User: What chemical problem does this site on extradiol ring-cleavage dioxygenase class III protein subunit B, from Gammaproteobacteria, pose for a nanobody?

Target: MSNIAFVSHGGGPLPVLGDPAHTELVNTLKSLSTELPAKPSVIVVVSAHWETDGFEITASAQPDLLYDYYGFPDESYKLTYPALGAPELAQELTNKLSKNGIKARLNKVRGYDHGVFIPLMLMYPDASIPVLEVSVDNTLDPELHWKMGEELGRALPDDALIIGSGFSFHNMRAFFSPKTGSFKSVVNHFQTWLDDTITQESFSVEDVKERWKGWADIDGGRFCHPREEHLIPAIVCHGAAQKQGSAIPFEALGVEARHFKW

Starting nanobody: AVQLQASGGGFVQPGGSLRLSCAASGFTGFGKRSGWFRQAPGKEREFVSAIKLVTGTTYYADSVKGRFTISRDNSKNTVYLQMNSLRAEDTATYYCAADLVDDGEFDDPDYWGQGTQVTVSS

Co-folded model of the target and the binder:
């Protein structure tokens, strides 16, 4: 049973609005959720949409939603996901991270951004499981985020679910560009590189760490991620898992992408 | 395709006010920044104002600070420019523009609207 996943959360609220360019994303998220624990004790989401100096962890007992998008229908701003937080676990996690050299602190007021609530509305629609959100560090450094993953994996209960929420392709201008053969070839090269990095059983942990350090130098890397905040949660997940995983391919917005599970 | 429709221009006396609107179509809410430029006859197009669409952070050219206010309506994919205390030198064609990212200079936006004329004269 996998207890760590990286999900590509799509374009704002579109996955829950019935957008046809997100049909495969929605279906693959729902299928993925059947391969994850049905009732984990907590869901910890590392979200691309929260960048801080050091790491922050939500500590509200009843977090609100943060509708961090614009230009969508009015119903988008009325979405609900009433999952409780876990402030005691957040404090314990923050303490353990700090003891191991990770700059971490609580945030007692921030609610869940759409990188949290959109995939969870599809994967755990009952909202019956407590949720913690964790930021990415604003350096976006691969080594730091691998270490953060390691420490998350050590610090959390064995029955916790860790979700990295980003998008394996995140180039805003490219979403509005023609999807030519050369476009698809460049994207495929990097998505295949991600597959190899995350799934190839012959790679040691040291091999994987070196590959993550060099992701930006890979052909297609910076095309898929001009800025890498949507990729970074995958590194956290991989560091938490300390093993090779599986790839879940799909297409959304005319672009191939991936979820991953460990 | 993304299309930007600017409206709200007109004729006004000095000291008067106008409100410009820029409505986007084909724009799915993935854009990060929008704003206004203007061009008077014989002059180069110049920056007027911009807004980061998710955060609401605003920017103004020095020549319009304190007189112009940019705002947005998240659910209508529309940006507004409230122009108060208008002067003759504000006479220009006003163009709205949008950018899919907000991490560089707002001097080469991805999309441009058709202009709307503002004429300030007694």
């Amino acid at each position: 049973m996998s207890n760590i996943a990286f999900v590509s959360h799509g374009g704002g609220p579109l996955p829950v609005l019935g957008d046809p360019a997100h049909t495969e994303l929605v279906n693959t998220l729902k299928s993925l959720s059947t391969e994850l624990p049905a009732k984990p004790s907590v869901i910890v989401v590392v979200s691309a949409h929260w960048e801080t100096d050091g790491f922050e962890i939500t500590a509200s007992a009843q977090p609100d939603l943060l509708y961090d998008y614009y230009g969508f229908p009015d119903e988008s701003y009325k979405l609900t996901y009433p999952a409780l937080g876990a402030p005691e676990l957040a404090q314990e996690l923050t303490n353990k991270l700090s003891k191991n050299g990770i700059k971490a602190r609580l945030n007692k007021v921030r609610g869940y951004d759409h990188g949290v609530f959109i995939p969870l509305m599809l994967m755990y629609p009952d909202a019956s499981i407590p949720v913690l959100e964790v930021s990415v560090d604003n350096t976006l450094d691969p080594e730091l985020h691998w270490k953060m993953g390691e420490e998350l994996g050590r610090a959390l209960p064995d029955d916790a679910l860790i979700i990295g929420s980003g998008f394996s392709f995140h180039n805003m201008r490219a979403f509005f560009s023609p999807k030519t053969g050369s476009f698809k070839s460049v994207v495929n090269h990097f998505q295949t590189w991600l597959d190899d990095t995350i799934t190839q059983e012959s790679f040691s942990v040291e091999d994987v760490k070196e590959r993550w350090k060099g992701w930006a130098d890979i052909d297609g890397g910076r095309f898929c991620h001009p800025r890498e905040e949507h990729l970074i949660p995958a590194i956290v997940c991989h560091g938490a898992a300390q093993k090779q995983g599986s790839a879940i391919p799909f297409e959304a917005l005319g672009v191939e992408a991936r979820h991953f599970k460990w | 395709a993304v299309q930007l429709q600017a409206s709200g221009g007109g004729f006004v006396q000095p000291g008067g006010s106008l409100r410009l609107s820029c409505a986007a179509s084909g724009f799915t809410g993935f854009g990060k920044r929008s704003g206004w430029f203007r061009q008077a006859p014989g002059k180069e197009r110049e920056f007027v104002s911009a807004i980061k669409l998710v955060t609401g952070t605003t920017y103004y050219a020095d020549s319009v600070k304190g007189r112009f206010t940019i705002s947005r309506d998240n659910s209508k994919n529309t940006v507004y420019l409230q122009m108060n205390s208008l002067r003759a030198e504000d006479t220009a064609t006003y163009y709205c523009a949008a950018d899919l990212v907000d991490d560089g200079e707002f001097d080469d936006p991805d999309y441009w609207g058709q202009g709307t004329q503002v004429t300030v004269s007694s």

Expert: The binder must cover greasy side chains while accommodating charged neighbors. The target's Met172, Phe175 and Phe176 lie in helix beside Arg173, while its loops carry Asp68, Tyr69, Tyr70 and Arg227. The starting nanobody has no reliable predicted placement there. All structures and changes in binding described here are predictions, not measurements. Numbering is sequential along each chain, without an antibody scheme.

User: What does D103Y do in the binder's CDR3 loop?

Expert: The calculation favors it, making this mutant the best design so far. Tyr103 rests against the target's Arg227, where aspartate had no dependable placement. An aromatic face suits arginine's flat, positive group, which may explain the gain.

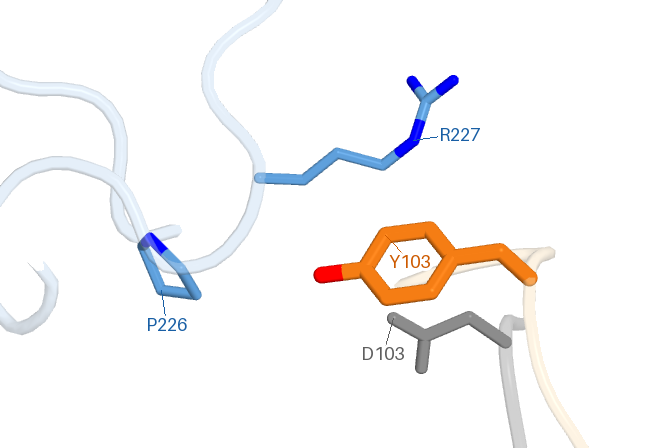
D103Y near target Pro226 and Arg227, with the old side chain gray, the new one orange and target residues blue. These views use one predicted model apiece and draw its polar contacts as dashes; only those that persist from model to model count as bonds in the text.

User: And Y103G at the same position?

Expert: It is strongly disfavored. Glycine removes the ring that met the target's Arg227, and the binder's placement becomes uncertain, suggesting that the ring helps anchor it.

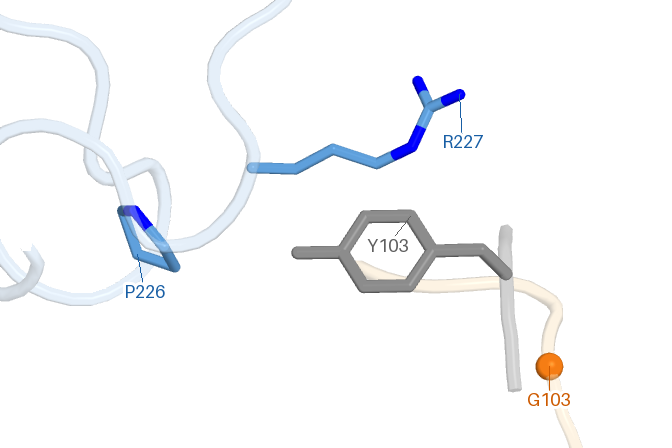
Y103G beside target Pro226 and Arg227.

User: How about Y103D/D108E, both in CDR3?

Expert: The pair is disfavored. Asp103 gives up tyrosine's packing on the target's Arg227, and position 108 makes no lasting contact with either side chain. Opposite charge apparently does not replace the ring, though the two substitutions are judged together.

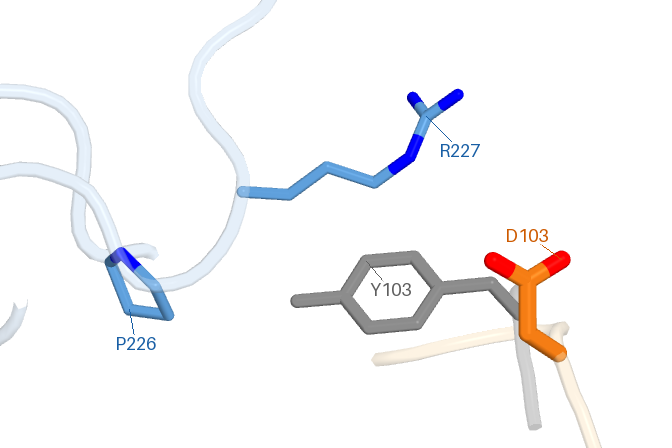
Y103D with target Pro226 and Arg227.

User: What about L100D/Y111L in that loop?

Expert: The calculation strongly disfavors it. Leu100 had nestled against the target's Met172, Arg173 and Phe176, with Tyr111 grazing Phe176; the mutant has no settled placement. Putting a charge against that largely greasy patch is a plausible cost, but Y111L may contribute.

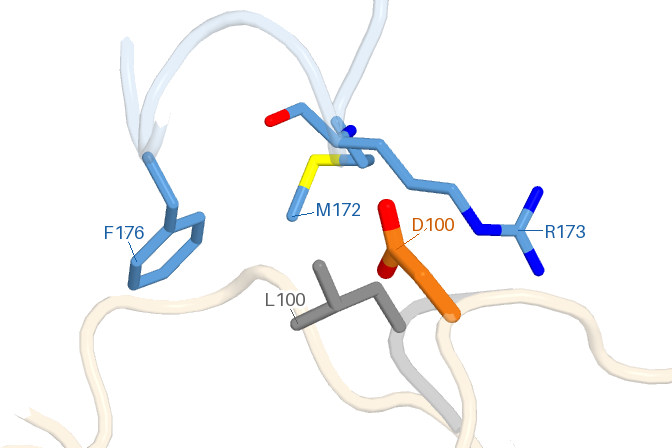
L100D laid onto the earlier design's pose, with target Met172, Arg173 and Phe176.

User: What happens with L53F in CDR2?

Expert: It is heavily disfavored. Leu53 lies against the target's Tyr70, whereas phenylalanine leaves the complex poorly defined. Both are hydrophobic, so shape or size probably matters here.

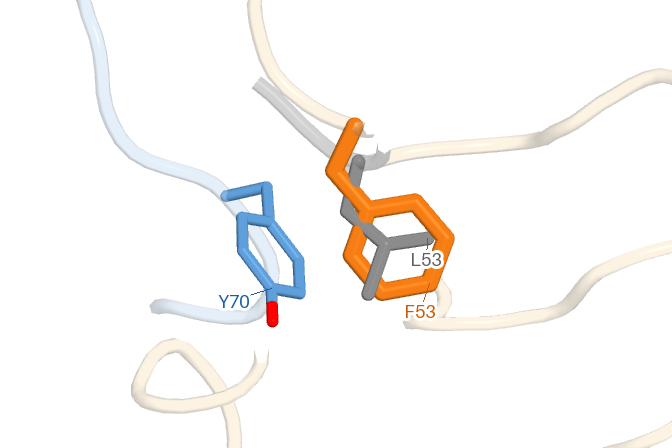
L53F beside target Tyr70.

User: And L100Y in CDR3?

Expert: This mutant is disfavored, so leucine stays. Tyr100 meets the same target residues, Met172, Arg173 and Phe176, and the contacts alone do not explain the drop.

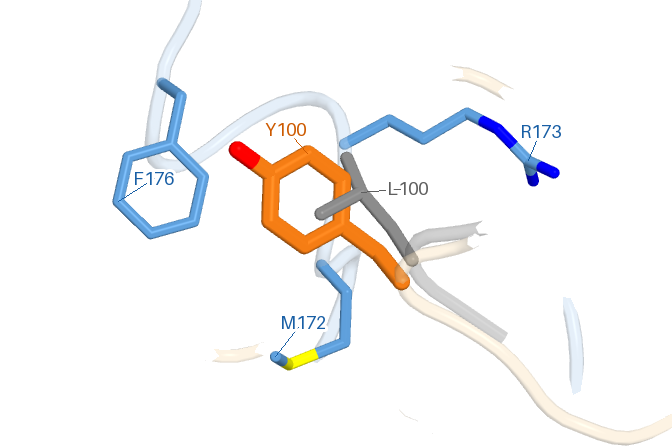
L100Y with target Met172, Arg173 and Phe176.

User: What does the CDR3 charge reversal D110K do?

Expert: It is strongly disfavored. Asp110 sits against the target's Arg173 and forms a salt bridge with it; with lysine, no convincing arrangement emerges. Attraction has probably become repulsion.

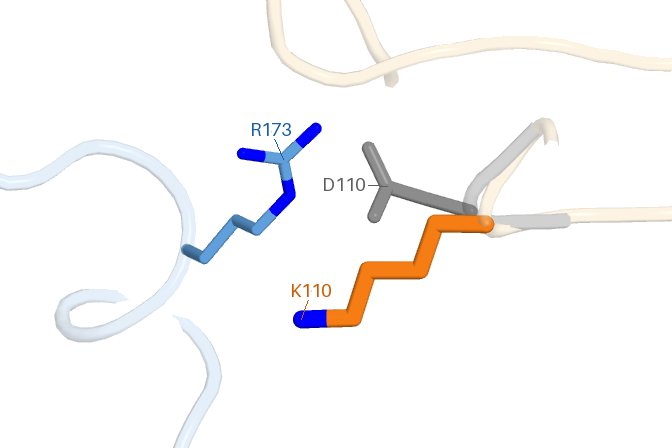
D110K laid onto the earlier design's pose, with target Arg173.

User: How does L53Y/V101W, spanning CDR2 and CDR3, fare?

Expert: The calculation disfavors it by a wide margin. Leu53 had contacted the target's Tyr70 and Val101 its Arg173, but the mutant cannot be placed with confidence. Either larger ring might crowd the interface.

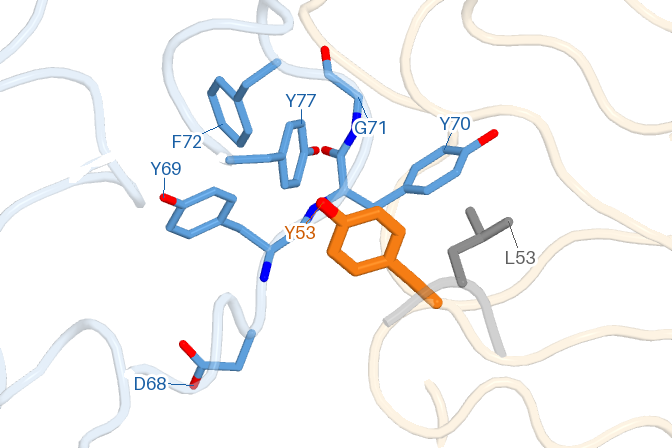
L53Y laid onto the earlier design's pose, with target Asp68 through Phe72 and Tyr77.

User: And L53W alone?

Expert: Tryptophan is strongly disfavored. Leucine's fit against the target's Tyr70 gives way to an uncertain placement. As with phenylalanine, a rigid ring seems less suitable than a compact, branched chain.

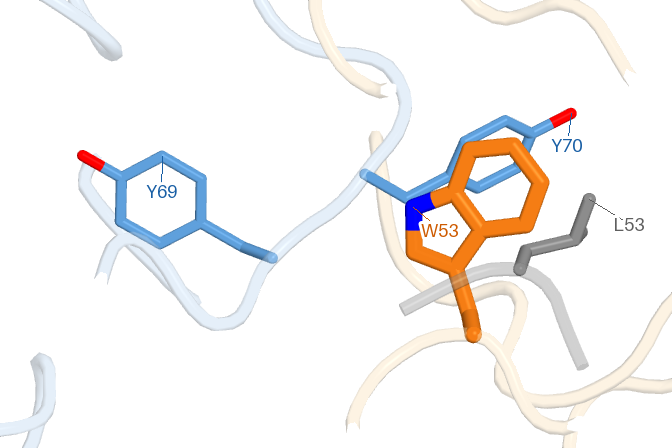
L53W near target Tyr69 and Tyr70.

User: What about G31L/D108E, in CDR1 and CDR3?

Expert: This pair is favored and becomes the best design so far. Leu31 brushes the target's Tyr70, where glycine had no stable contact; position 108 still has none. Meanwhile, the binder's framework loses Arg72's packing on Tyr70, Asp73's backbone hydrogen bond to it, and Asn74's backbone hydrogen bond with target Gly71. That trade does not readily explain the gain, and neither substitution can take sole credit.

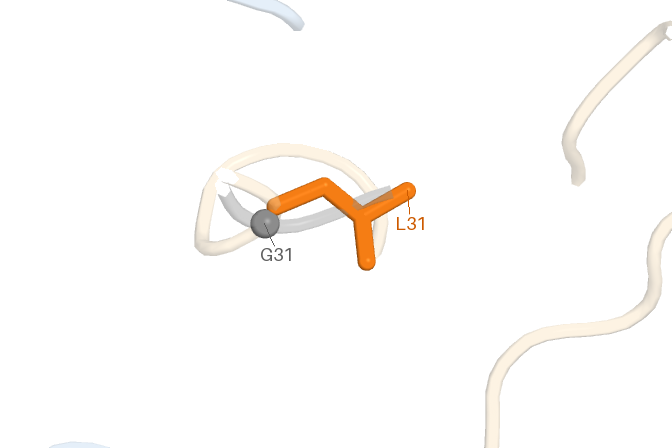
G31L, with no target residue near enough to draw.

User: What comes of L53Y/V54K in CDR2?

Expert: It is sharply disfavored. Tyr53 keeps leucine's contact with the target's Tyr70. Val54 had rested on target Asp68 and Tyr69, whereas Lys54 packs against target His49, hydrogen-bonds to its backbone and forms a salt bridge with Glu51. The binder's Val101 also loses contact with target Arg173. The new polar contacts may not repay the lost packing, or the ring at 53 may be the burden.

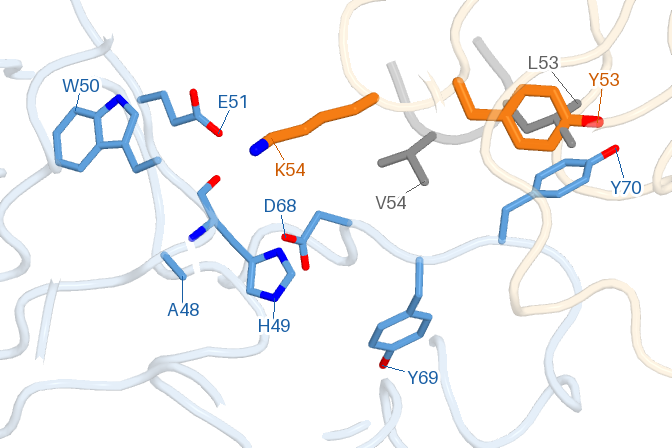
L53Y/V54K with target Ala48 through Glu51 and Asp68 through Tyr70.

User: And P109A in CDR3?

Expert: The calculation disfavors it. Neither residue holds a contact with the target, so the cause may be indirect: proline restricts the backbone and could help shape the loop.

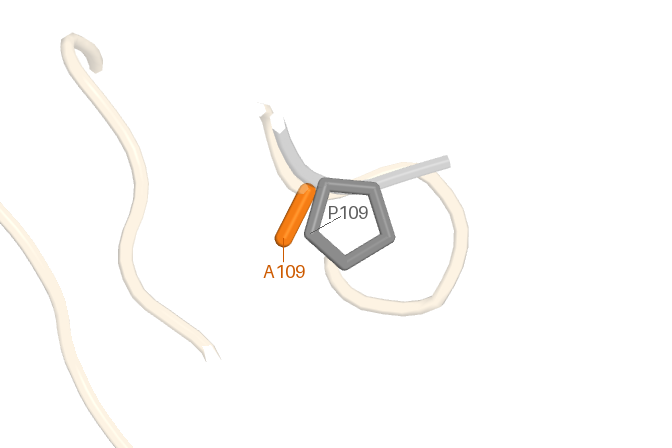
P109A, with no target residue close enough to show.

User: What about S34M/Y103D, in CDR1 and CDR3?

Expert: That combination is disfavored. Position 34 makes no persistent contact either way. Asp103 only skims the target's Arg227, where tyrosine packed, and the binder's Asn74 loses its packing on target Tyr70. This again fits a preference for the ring at 103.

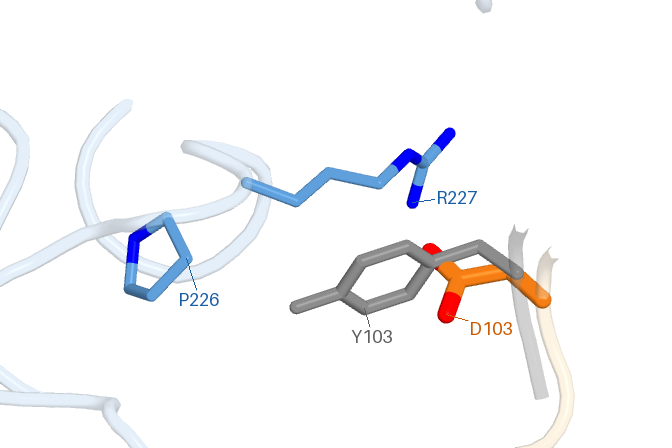
Y103D near target Pro226 and Arg227.

User: How does T28L/K32R in CDR1 fare?

Expert: It is favored, and both substitutions join the best design so far. Leu28 lightly touches the target's Tyr70 and Gly71, as threonine did, while Arg32 loses lysine's faint contact with target Met172. These contacts leave the improvement unexplained.

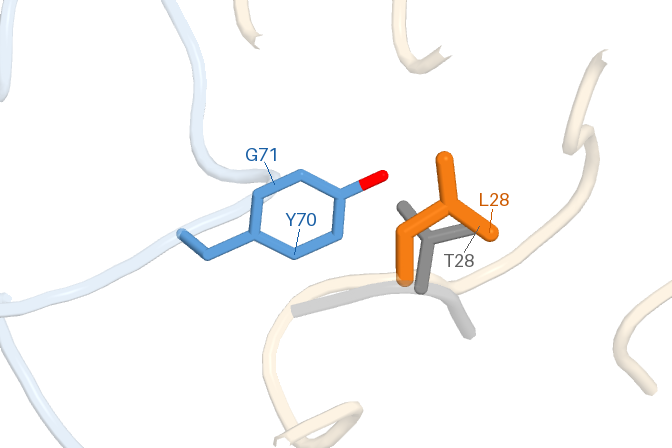
T28L beside target Tyr70 and Gly71.

User: And S34M/P109A, in CDR1 and CDR3?

Expert: The calculation is essentially indifferent, so the pair is not kept. Neither position steadily engages the target before or after, although framework Asn77 gains a hydrogen bond to target Tyr70. Since P109A alone was disfavored in an earlier design, proline's value seems to depend on context.

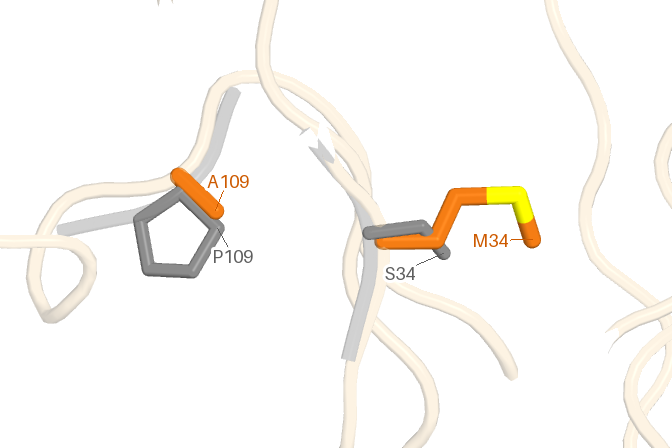
S34M/P109A, with no target residue within drawing range.

User: Which design is best overall?

Expert: The one carrying T28L/G31L/K32R/D103Y/D108E. It is strongly favored over the start, with moderate confidence in its predicted interface.

Final design: AVQLQASGGGFVQPGGSLRLSCAASGFLGFLRRSGWFRQAPGKEREFVSAIKLVTGTTYYADSVKGRFTISRDNSKNTVYLQMNSLRAEDTATYYCAADLVDYGEFDEPDYWGQGTQVTVSS

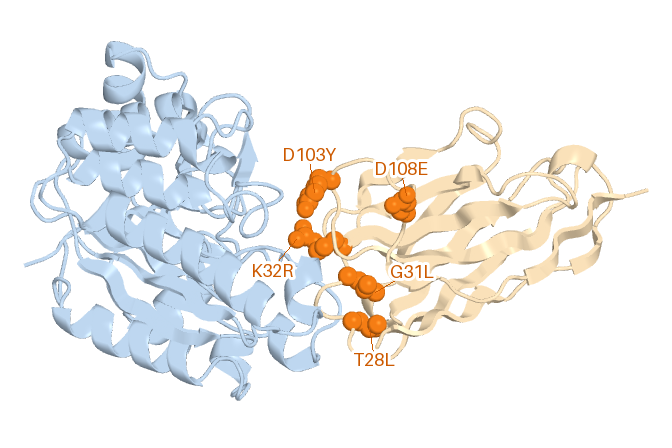
The final complex, with the target pale blue, the binder pale orange and side chains that differ from the start as orange spheres.

User: What does this target want from a binder?

Expert: The predictions favor hydrophobic cover for the target's helical patch, with acidic partners for its Arg173. The binder's Phe27, Phe30 and Leu100 meet target Phe176, and Phe30 also reaches Gly11, Leu14, Met172 and Phe175. Binder Asp99 and Asp110 form salt bridges with Arg173, while Leu100 and Val101 lie against it. Positions 27, 30 and 99 are never varied, so their roles rest on the modelled structure.

On the target's loops, the predictions favor binder Tyr103 against Arg227, Leu53 against Tyr70, and Val54 against Asp68 and Tyr69. Binder Leu31 and Asn74 add packing around Tyr70. The calculation argues against aromatic rings at 53, glycine or aspartate at 103, tyrosine at 100 and lysine at 110. Aspartate at 100, lysine at 54 and tryptophan at 101 are also suspect, though each appears only alongside another substitution.